Reading a nanobody interface on a DUF7793 protein

The starting design is a nanobody that sits against a helical face and neighbouring strand of its target, a DUF7793 domain-containing protein from Saprospira grandis. All structures and binding outcomes here come from computation, and none is a measurement.

Target sequence: MNLKELGQVGPTIYYLRKDGVIHTVTTDPQAIQLDLMIANFEFIKQLAIERKQALRMLTDFSGSQKMGKAERDFLKSEQMKTYAPYILGTALVTPNFLSRMIGNFVMSVSTNNHNVKLFGQEEQAVHWLLQLPSRIV

Starting nanobody: QVQLVESGGGLVQAGGSLRLSCAASRSNFILKRMGWYRQAPGKQRELVADITISGRTNYADSVKGRFTIARDNAKNTAYLQMNSLKPEDTAVYYCNAVEWSRDDKELWGQGTQVTVSS

The two are predicted to dock like this:
């Protein structure tokens, strides 16, 4: 891979692609815990500030990443809104993108003005991310 | 390497208050948990309070209601507000943190003396 590793938060490794998209890879996809979710958003904020630009996020989504009520509540919270300025958009890539369960997940995470879209193929996800206007942070 | 920088200890009269601070030296590092332990002469080191990145707190029974822990995730800094201090609170207070890593490595400060006089 022609990717530069930017850091790691628990099982999640952050890579910088040549096109400027941030690609996350999770080495141990388990149920999403609230502390880990917040840690990832804090890292994303730190990374965006360091790079002086809101991030284009590309995330593999296998469907094994389940959320409990606390995690879903956080995504709707005022605290989540404080991270939104640092993210231009998040593309979730999954081979199961037509499933009702996956669609319901996307609807739950996009309710806080976070620009999230689901894709079946990485190429289409990257194309969408690159069309988003840049935002200085 | 991450270092924990402690401040806020000292001498205080019984019934008084002190505020301890603990800051991690690096901003691009995520701490899973931060808190304080204390050790009085002749006693074992005991947990006083800790707090997770989501804000969930844990307190020793002996300080519950009198001490309050908080953290600022952006600054990797934790604060311990100690109110209604008693002579039995006299101890060396050690900042403790757990880095979010595969090993969950513990970090310790050098300790700050808190002395409560009658």
């Amino acid at each position: 891979m022609n990717l530069k590793e930017l850091g790691q938060v628990g099982p999640t490794i952050y890579y910088l692609r040549k096109d400027g998209v941030i690609h996350t890879v999770t080495t141990d996809p388990q149920a999403i815990q609230l502390d880990l979710m917040i840690a990832n958003f804090e890292f994303i904020k730190q990374l965006a500030i360091e790079r002086k630009q809101a991030l284009r996020m590309l995330t593999d989504f296998s469907g094994s990443q389940k959320m409990g009520k606390a995690e879903r509540d956080f995504l709707k919270s005022e605290q989540m809104k404080t991270y939104a300025p640092y993210i231009l958009g998040t593309a979730l890539v999954t081979p199961n993108f037509l499933s009702r369960m996956i669609g319901n997940f996307v609807m739950s995470v996009s309710t806080n003005n976070h620009n999230v879209k689901l894709f079946g193929q990485e190429e289409q996800a990257v194309h969408w991310l690159l069309q988003l206007p840049s935002r200085i942070v | 390497q991450v270092q924990l920088v402690e401040s806020g200890g000292g001498l205080v009269q019984a019934g008084g208050s002190l505020r301890l601070s603990c800051a991690a030296s690096r901003s691009n590092f995520i701490l899973k948990r931060m808190g304080w332990y204390r050790q009085a002469p002749g006693k074992q080191r005991e947990l006083v309070a800790d707090i997770t990145i989501s804000g969930r707190t844990n307190y020793a029974d002996s300080v519950k209601g009198r001490f309050t822990i908080a953290r600022d995730n952006a600054k990797n800094t934790a604060y311990l507000q100690m109110n209604s201090l008693k002579p039995e609170d006299t101890a060396v207070y050690y900042c403790n943190a757990v880095e979010w890593s595969r090993d969950d490595k513990e970090l310790w400060g050098q300790g700050t003396q808190v002395t409560v006089s009658s």

Residues are numbered sequentially along each chain, not by an antibody scheme. In the binder's CDR1, the S27 backbone hydrogen-bonds to target Q46, and I30 rests on target A39 and E42. In CDR2, I53 lies against target D35, I38 and A39, while S54 meets target L34 and hydrogen-bonds to D35. Framework N73 touches target E42, and W100 in CDR3 covers target V9, G10, D35 and L36.

Every change is made in the binder. Each variant is compared with the parent sequence, meaning the best design up to that point.

1. Q: Does S27D + I53R + R102Y reduce the binder's predicted affinity for the target? A: Yes, predicted affinity falls sharply, and the variant has no reliable placement. I53R puts a long, charged side chain where isoleucine meets target I38 and A39, which plausibly spoils a nonpolar fit. But S27D also adds charge near target Q46, and R102Y alters a light contact with target Q8, so no single change can be blamed.

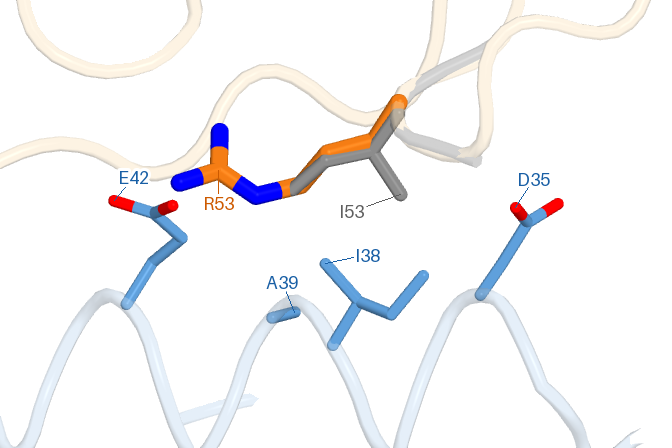
I53R, with the variant laid onto the parent's pose, near target D35, I38, A39 and E42; the old side chain is gray, the new one orange and target residues blue. Here and below, any dashes link polar atoms that lie close in one sampled model; the description keeps to bonds found in a majority of the models.

2. Q: Does W100Y confer improved recognition of the target? A: Yes, modelled recognition improves. Tryptophan spreads over target V9, G10, D35 and L36, whereas tyrosine settles against L36 and A39 and hydrogen-bonds to the L36 backbone. A smaller aromatic ring with a hydroxyl seems to suit a spot offering both nonpolar surface and a backbone partner. W100Y joins the parent sequence.

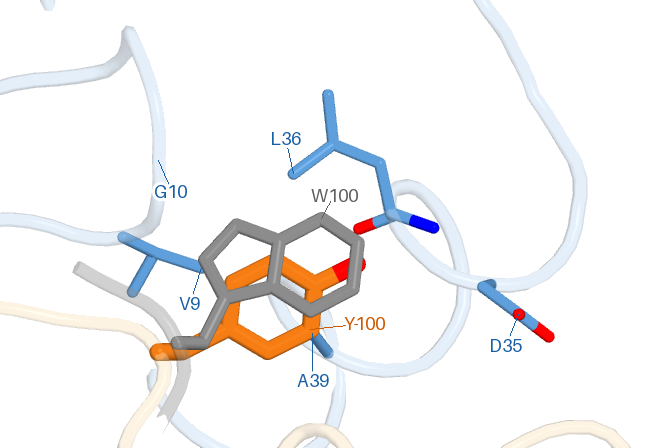
W100Y beside target V9, G10, D35, L36 and A39.

3. Q: How would N28L + S101T + K105P change the binder's engagement with the target? A: The prediction is stronger engagement. In CDR1, N28 only grazes target Q46, but leucine nestles among F43, Q46, L47 and E50 and bonds to Q46 through its backbone. In CDR3, T101 comes within light reach of target Q8 and G10, and position 105 stays off the interface. Binder Y100 gains a backbone pairing with target G10, while S27 loses its bond to Q46. Covering the greasy F43 and L47 patch is the likeliest benefit, though it is not tested alone. All three changes carry forward.

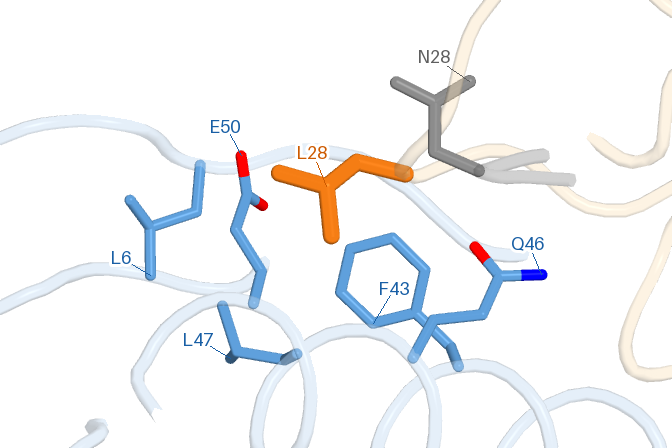
N28L beside target L6, F43, Q46, L47 and E50.

4. Q: Should L28D + I53L + R102K be avoided? A: Yes, predicted binding drops steeply, and no dependable pose emerges. L28D brings a carboxylate to nonpolar target F43 and L47 and acidic E50, probably a poor match on both counts. I53L and R102K look conservative, but they reshape side chains touching the target's helix and Q8, and neither can be cleared.

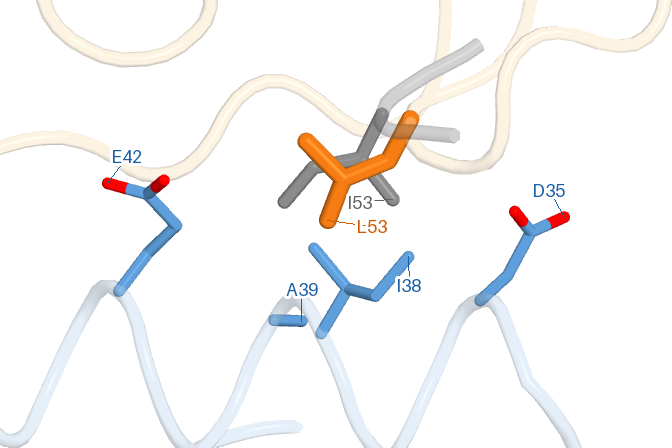
I53L beside target D35, I38, A39 and E42.

5. Q: Would S27E + L28P + Y100T disrupt binding to the target? A: Yes, modelled binding is severely disrupted, with no trustworthy pose. Proline at 28 gives up leucine's reach and its backbone NH, while threonine at 100 lacks the ring that lies on target L36 and A39. S27E also places an acid near target E50. Any of these could contribute.

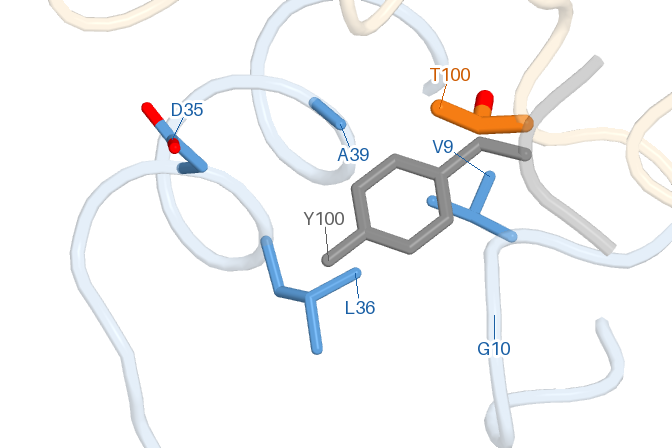
Y100T beside target V9, G10, D35, L36 and A39.

6. Q: Does L28F + T52W + R102S reduce the binder's predicted affinity for the target? A: Yes, computed affinity decreases greatly. F28 still meets target F43, L47 and E50, but binder residues 28 and 29 both lose their backbone bonds to Q46. W52 presses closer to target D35 than threonine does, and S102 only skims Q8, where arginine rests firmly. Binder Y100 trades its packing against target G10 for D35 contact and a bond to L36. The added bulk may be displacing the loops.

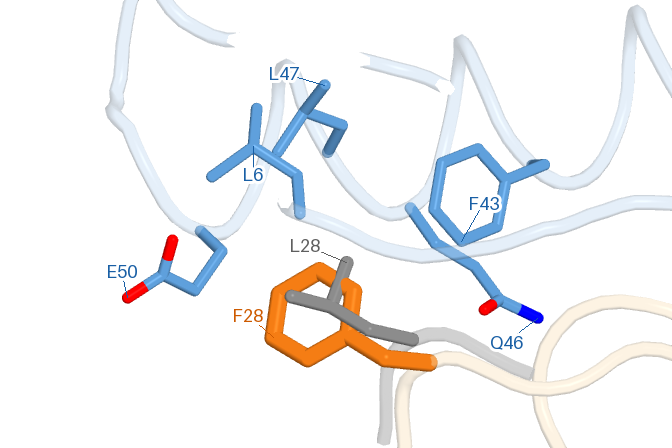
L28F beside target L6, F43, Q46, L47 and E50.

7. Q: Does Y100N + T101F + R102H confer improved recognition of the target? A: No, predicted recognition is much worse. N100 hydrogen-bonds to the backbone of target Q8 and G10 but leaves L36 and A39, which F101 now covers along with D35. H102 sits on target G10 instead of Q8. Moving the aromatic ring along by one residue apparently fails to reproduce the parent's CDR3 fit.

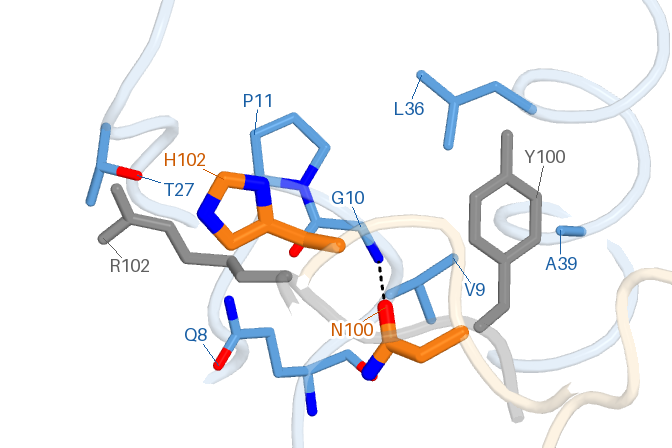
Y100N + R102H near target Q8, G10, P11, L36 and A39.

8. Q: How would I30R + Y100E + R102A change the binder's engagement with the target? A: Engagement is expected to weaken drastically, and the binder cannot be placed with confidence. I30, lying on target A39, E42 and F43, and Y100, lying on G10, L36 and A39, both become charged. Burying charges against this largely nonpolar surface is probably costly. R102A also removes the side chain that reaches target Q8.

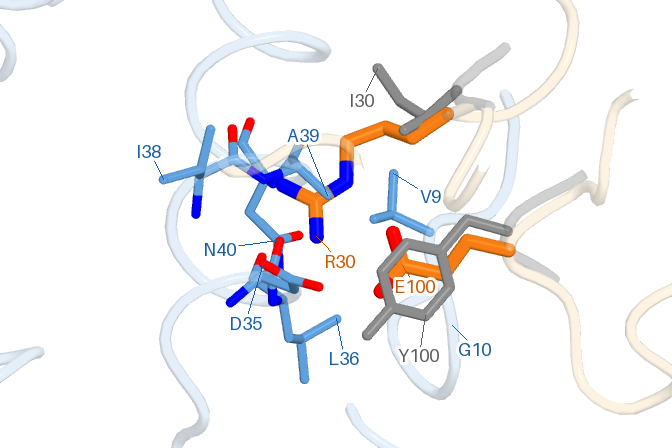
I30R + Y100E, laid onto the parent's pose, near target G10, D35, L36, I38 and A39.

9. Q: Should L28N + S54D + R102Y be avoided? A: Yes, computed binding falls a long way, leaving no credible pose. L28N takes the leucine off target F43 and L47. S54D replaces a hydrogen-bond partner of target D35 with a like charge that would be expected to repel it. R102Y changes the contact with target Q8 as well, so the causes remain entangled.

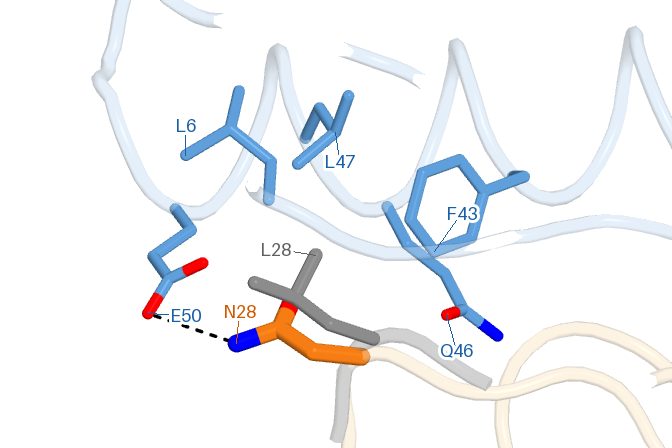
L28N beside target L6, F43, Q46, L47 and E50.

10. Q: Would F29V + T52S + D104N disrupt binding to the target? A: No, they enhance predicted binding. Their own contacts explain little: V29 keeps the backbone bond to target Q46, S52 brushes D35 as threonine does, and position 104 stays clear of the target. Elsewhere, binder T101 settles against target Q8, and the R102 backbone gains a hydrogen bond to it. The benefit may be indirect, through how the loops sit. All three changes enter the parent sequence.

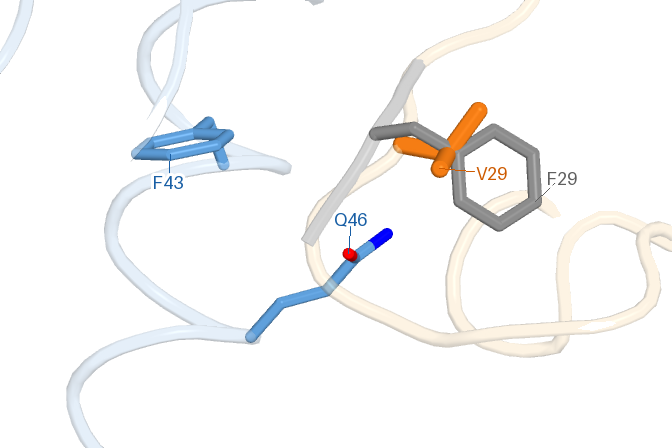
F29V near target F43 and Q46.

11. Q: Does L31F reduce the binder's predicted affinity for the target? A: No, predicted affinity seems steady. Neither side chain at this CDR1 position makes lasting contact with the target, which may be why the swap is tolerated. Binder Y100 picks up contact with target D35, while S54 loses its backbone bond to it. The parent sequence keeps L31.

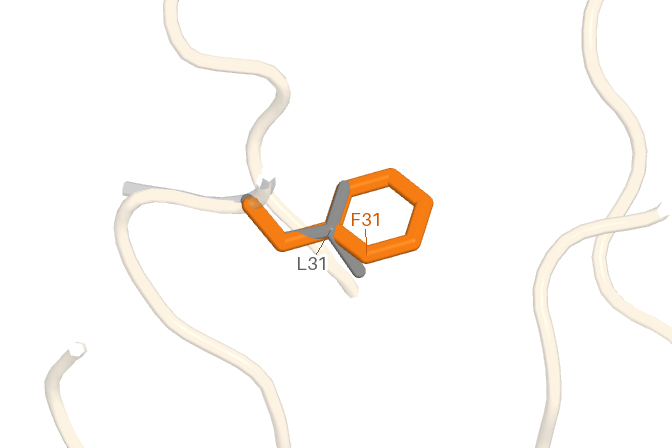
L31F, with no target residue close enough to be drawn.

12. Q: Does I30A + S52L + R102N confer improved recognition of the target? A: No, modelled recognition worsens greatly. A30 touches target V9 instead of A39, E42 and F43, and N102 lacks arginine's backbone bonds to target Q8 and G10. L52 still only grazes target D35, but binder S54 loses its backbone bond to D35 and its contact with L34, and binder R56 loses a salt bridge to D35. With all three loops losing contacts, Y100's new ones with target D35 and L36 apparently cannot compensate.

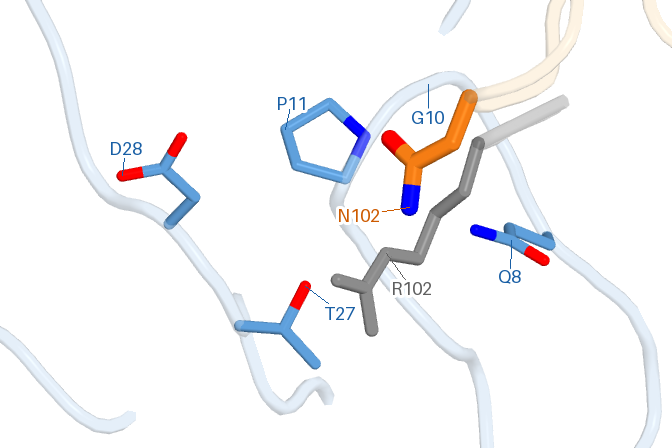
R102N beside target Q8, G10, P11, T27 and D28.

13. Q: How would R56K + Y100N + T101S change the binder's engagement with the target? A: Predicted engagement becomes far weaker. K56 keeps the positive charge but not the salt bridge to target D35, perhaps because lysine lacks arginine's reach and forked tip. N100 bonds to the target G10 backbone but leaves L36 and A39. S101 only skims target Q8, and binder R102 loses its bond there. Even chemically similar replacements need not preserve contacts.

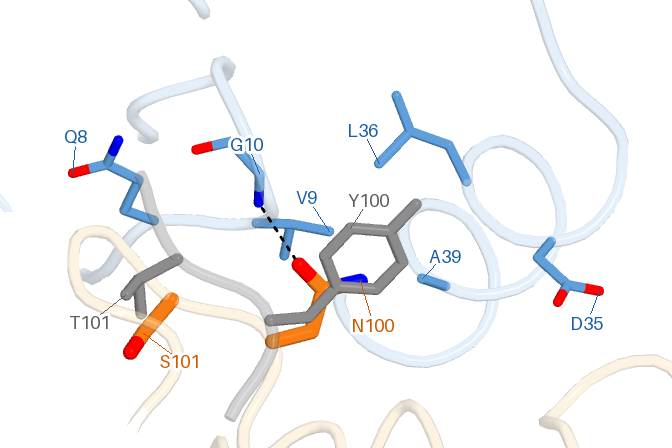
Y100N + T101S near target Q8, V9, G10, D35, L36 and A39.

14. Q: Should I53S be avoided? A: Yes, predicted binding drops sharply, and no reliable pose remains. Here one change carries the whole result. Isoleucine lies across target D35, I38 and A39, and small, polar serine presumably cannot cover that surface. The earlier arginine and leucine variants also fare badly, though both have other changes.

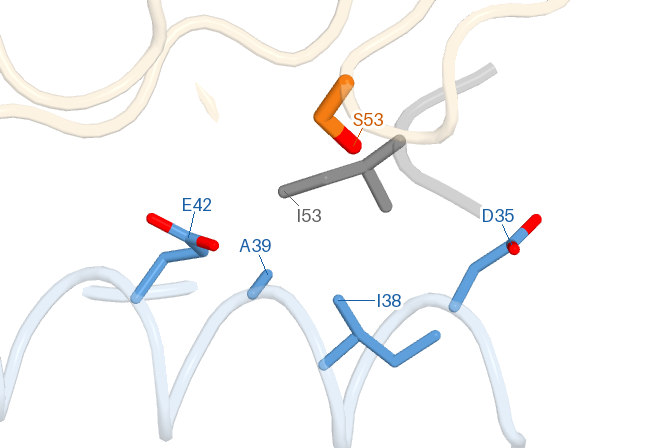
I53S beside target D35, I38, A39 and E42.

15. Q: Would L28S + I30F + S52K disrupt binding to the target? A: Yes, the model shows heavy disruption and gives no convincing placement. Serine at 28 is probably too small and polar for target F43 and L47, while phenylalanine at 30 may crowd A39, E42 and F43. Lysine at 52 could in principle pair with target D35, but nothing here shows that it does.

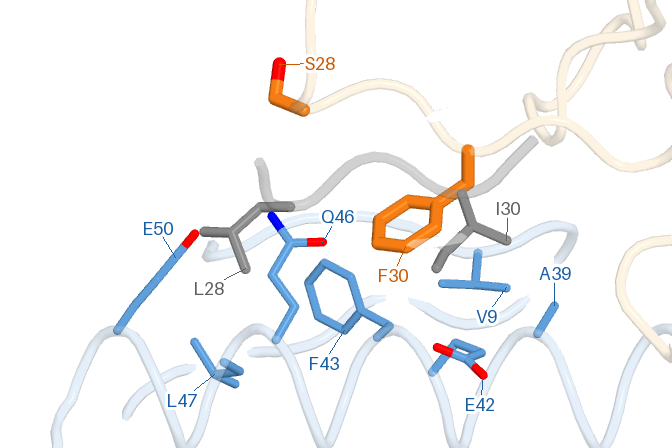
I30F + L28S near target A39, E42, F43, Q46, L47 and E50.

16. Q: Does S27D + V29P + R56I reduce the binder's predicted affinity for the target? A: Yes, computed affinity is much lower. D27 loses serine's faint contact with target Q46 and E50, and P29, having no backbone NH, loses the bond to Q46. Binder L28, although unchanged, comes away from target F43, L47 and E50, suggesting that it depends on its neighbours for position. I56 forfeits the salt bridge to target D35, and new D35 contacts from binder S52 and S54 do not rescue the variant.

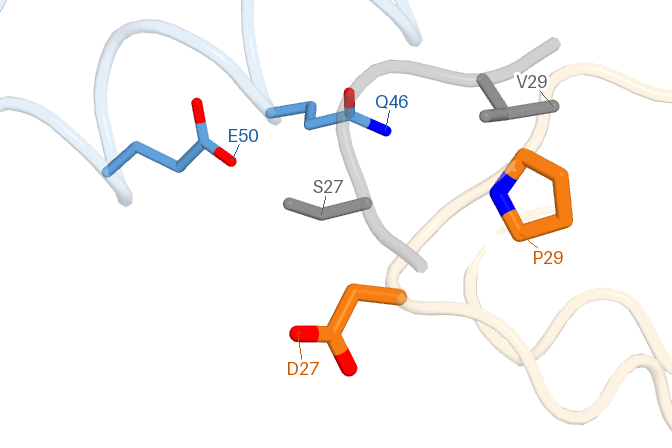
S27D + V29P near target Q46 and E50.

The best design overall is variant 10, which carries N28L + F29V + T52S + W100Y + S101T + D104N + K105P. It is predicted to bind far better than the starting nanobody, with moderate confidence in the modelled interface.

Final nanobody: QVQLVESGGGLVQAGGSLRLSCAASRSLVILKRMGWYRQAPGKQRELVADISISGRTNYADSVKGRFTIARDNAKNTAYLQMNSLKPEDTAVYYCNAVEYTRDNPELWGQGTQVTVSS

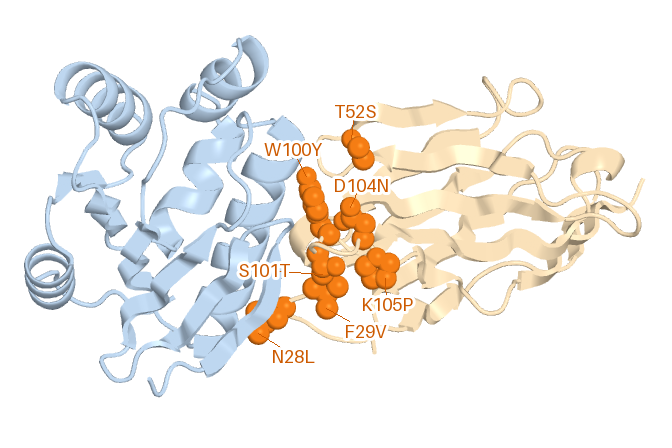
The whole final complex, with the target pale blue, the binder pale orange and side chains that differ from the start as orange spheres.

So what does this target want? The predictions favor nonpolar side chains of the right shape along its helix: binder L28 on target F43 and L47, I30 on A39, E42 and F43, and I53 on D35, I38 and A39. At binder position 100 they favor tyrosine, covering target L36 and A39. Single changes support the choices at 53 and 100, while the other preferences are inferred from combinations.

Around that core, the favored design holds target D35 with binder S54 and R56, target Q46 with the backbone of residues 28 and 29, and target Q8 and G10 with CDR3 residues 100 to 102. The predictions argue against charged or small side chains at the nonpolar contacts, proline at 28 or 29, and acids facing target D35 or E50. They also suggest keeping position 52 small and retaining R102, although neither is tested alone.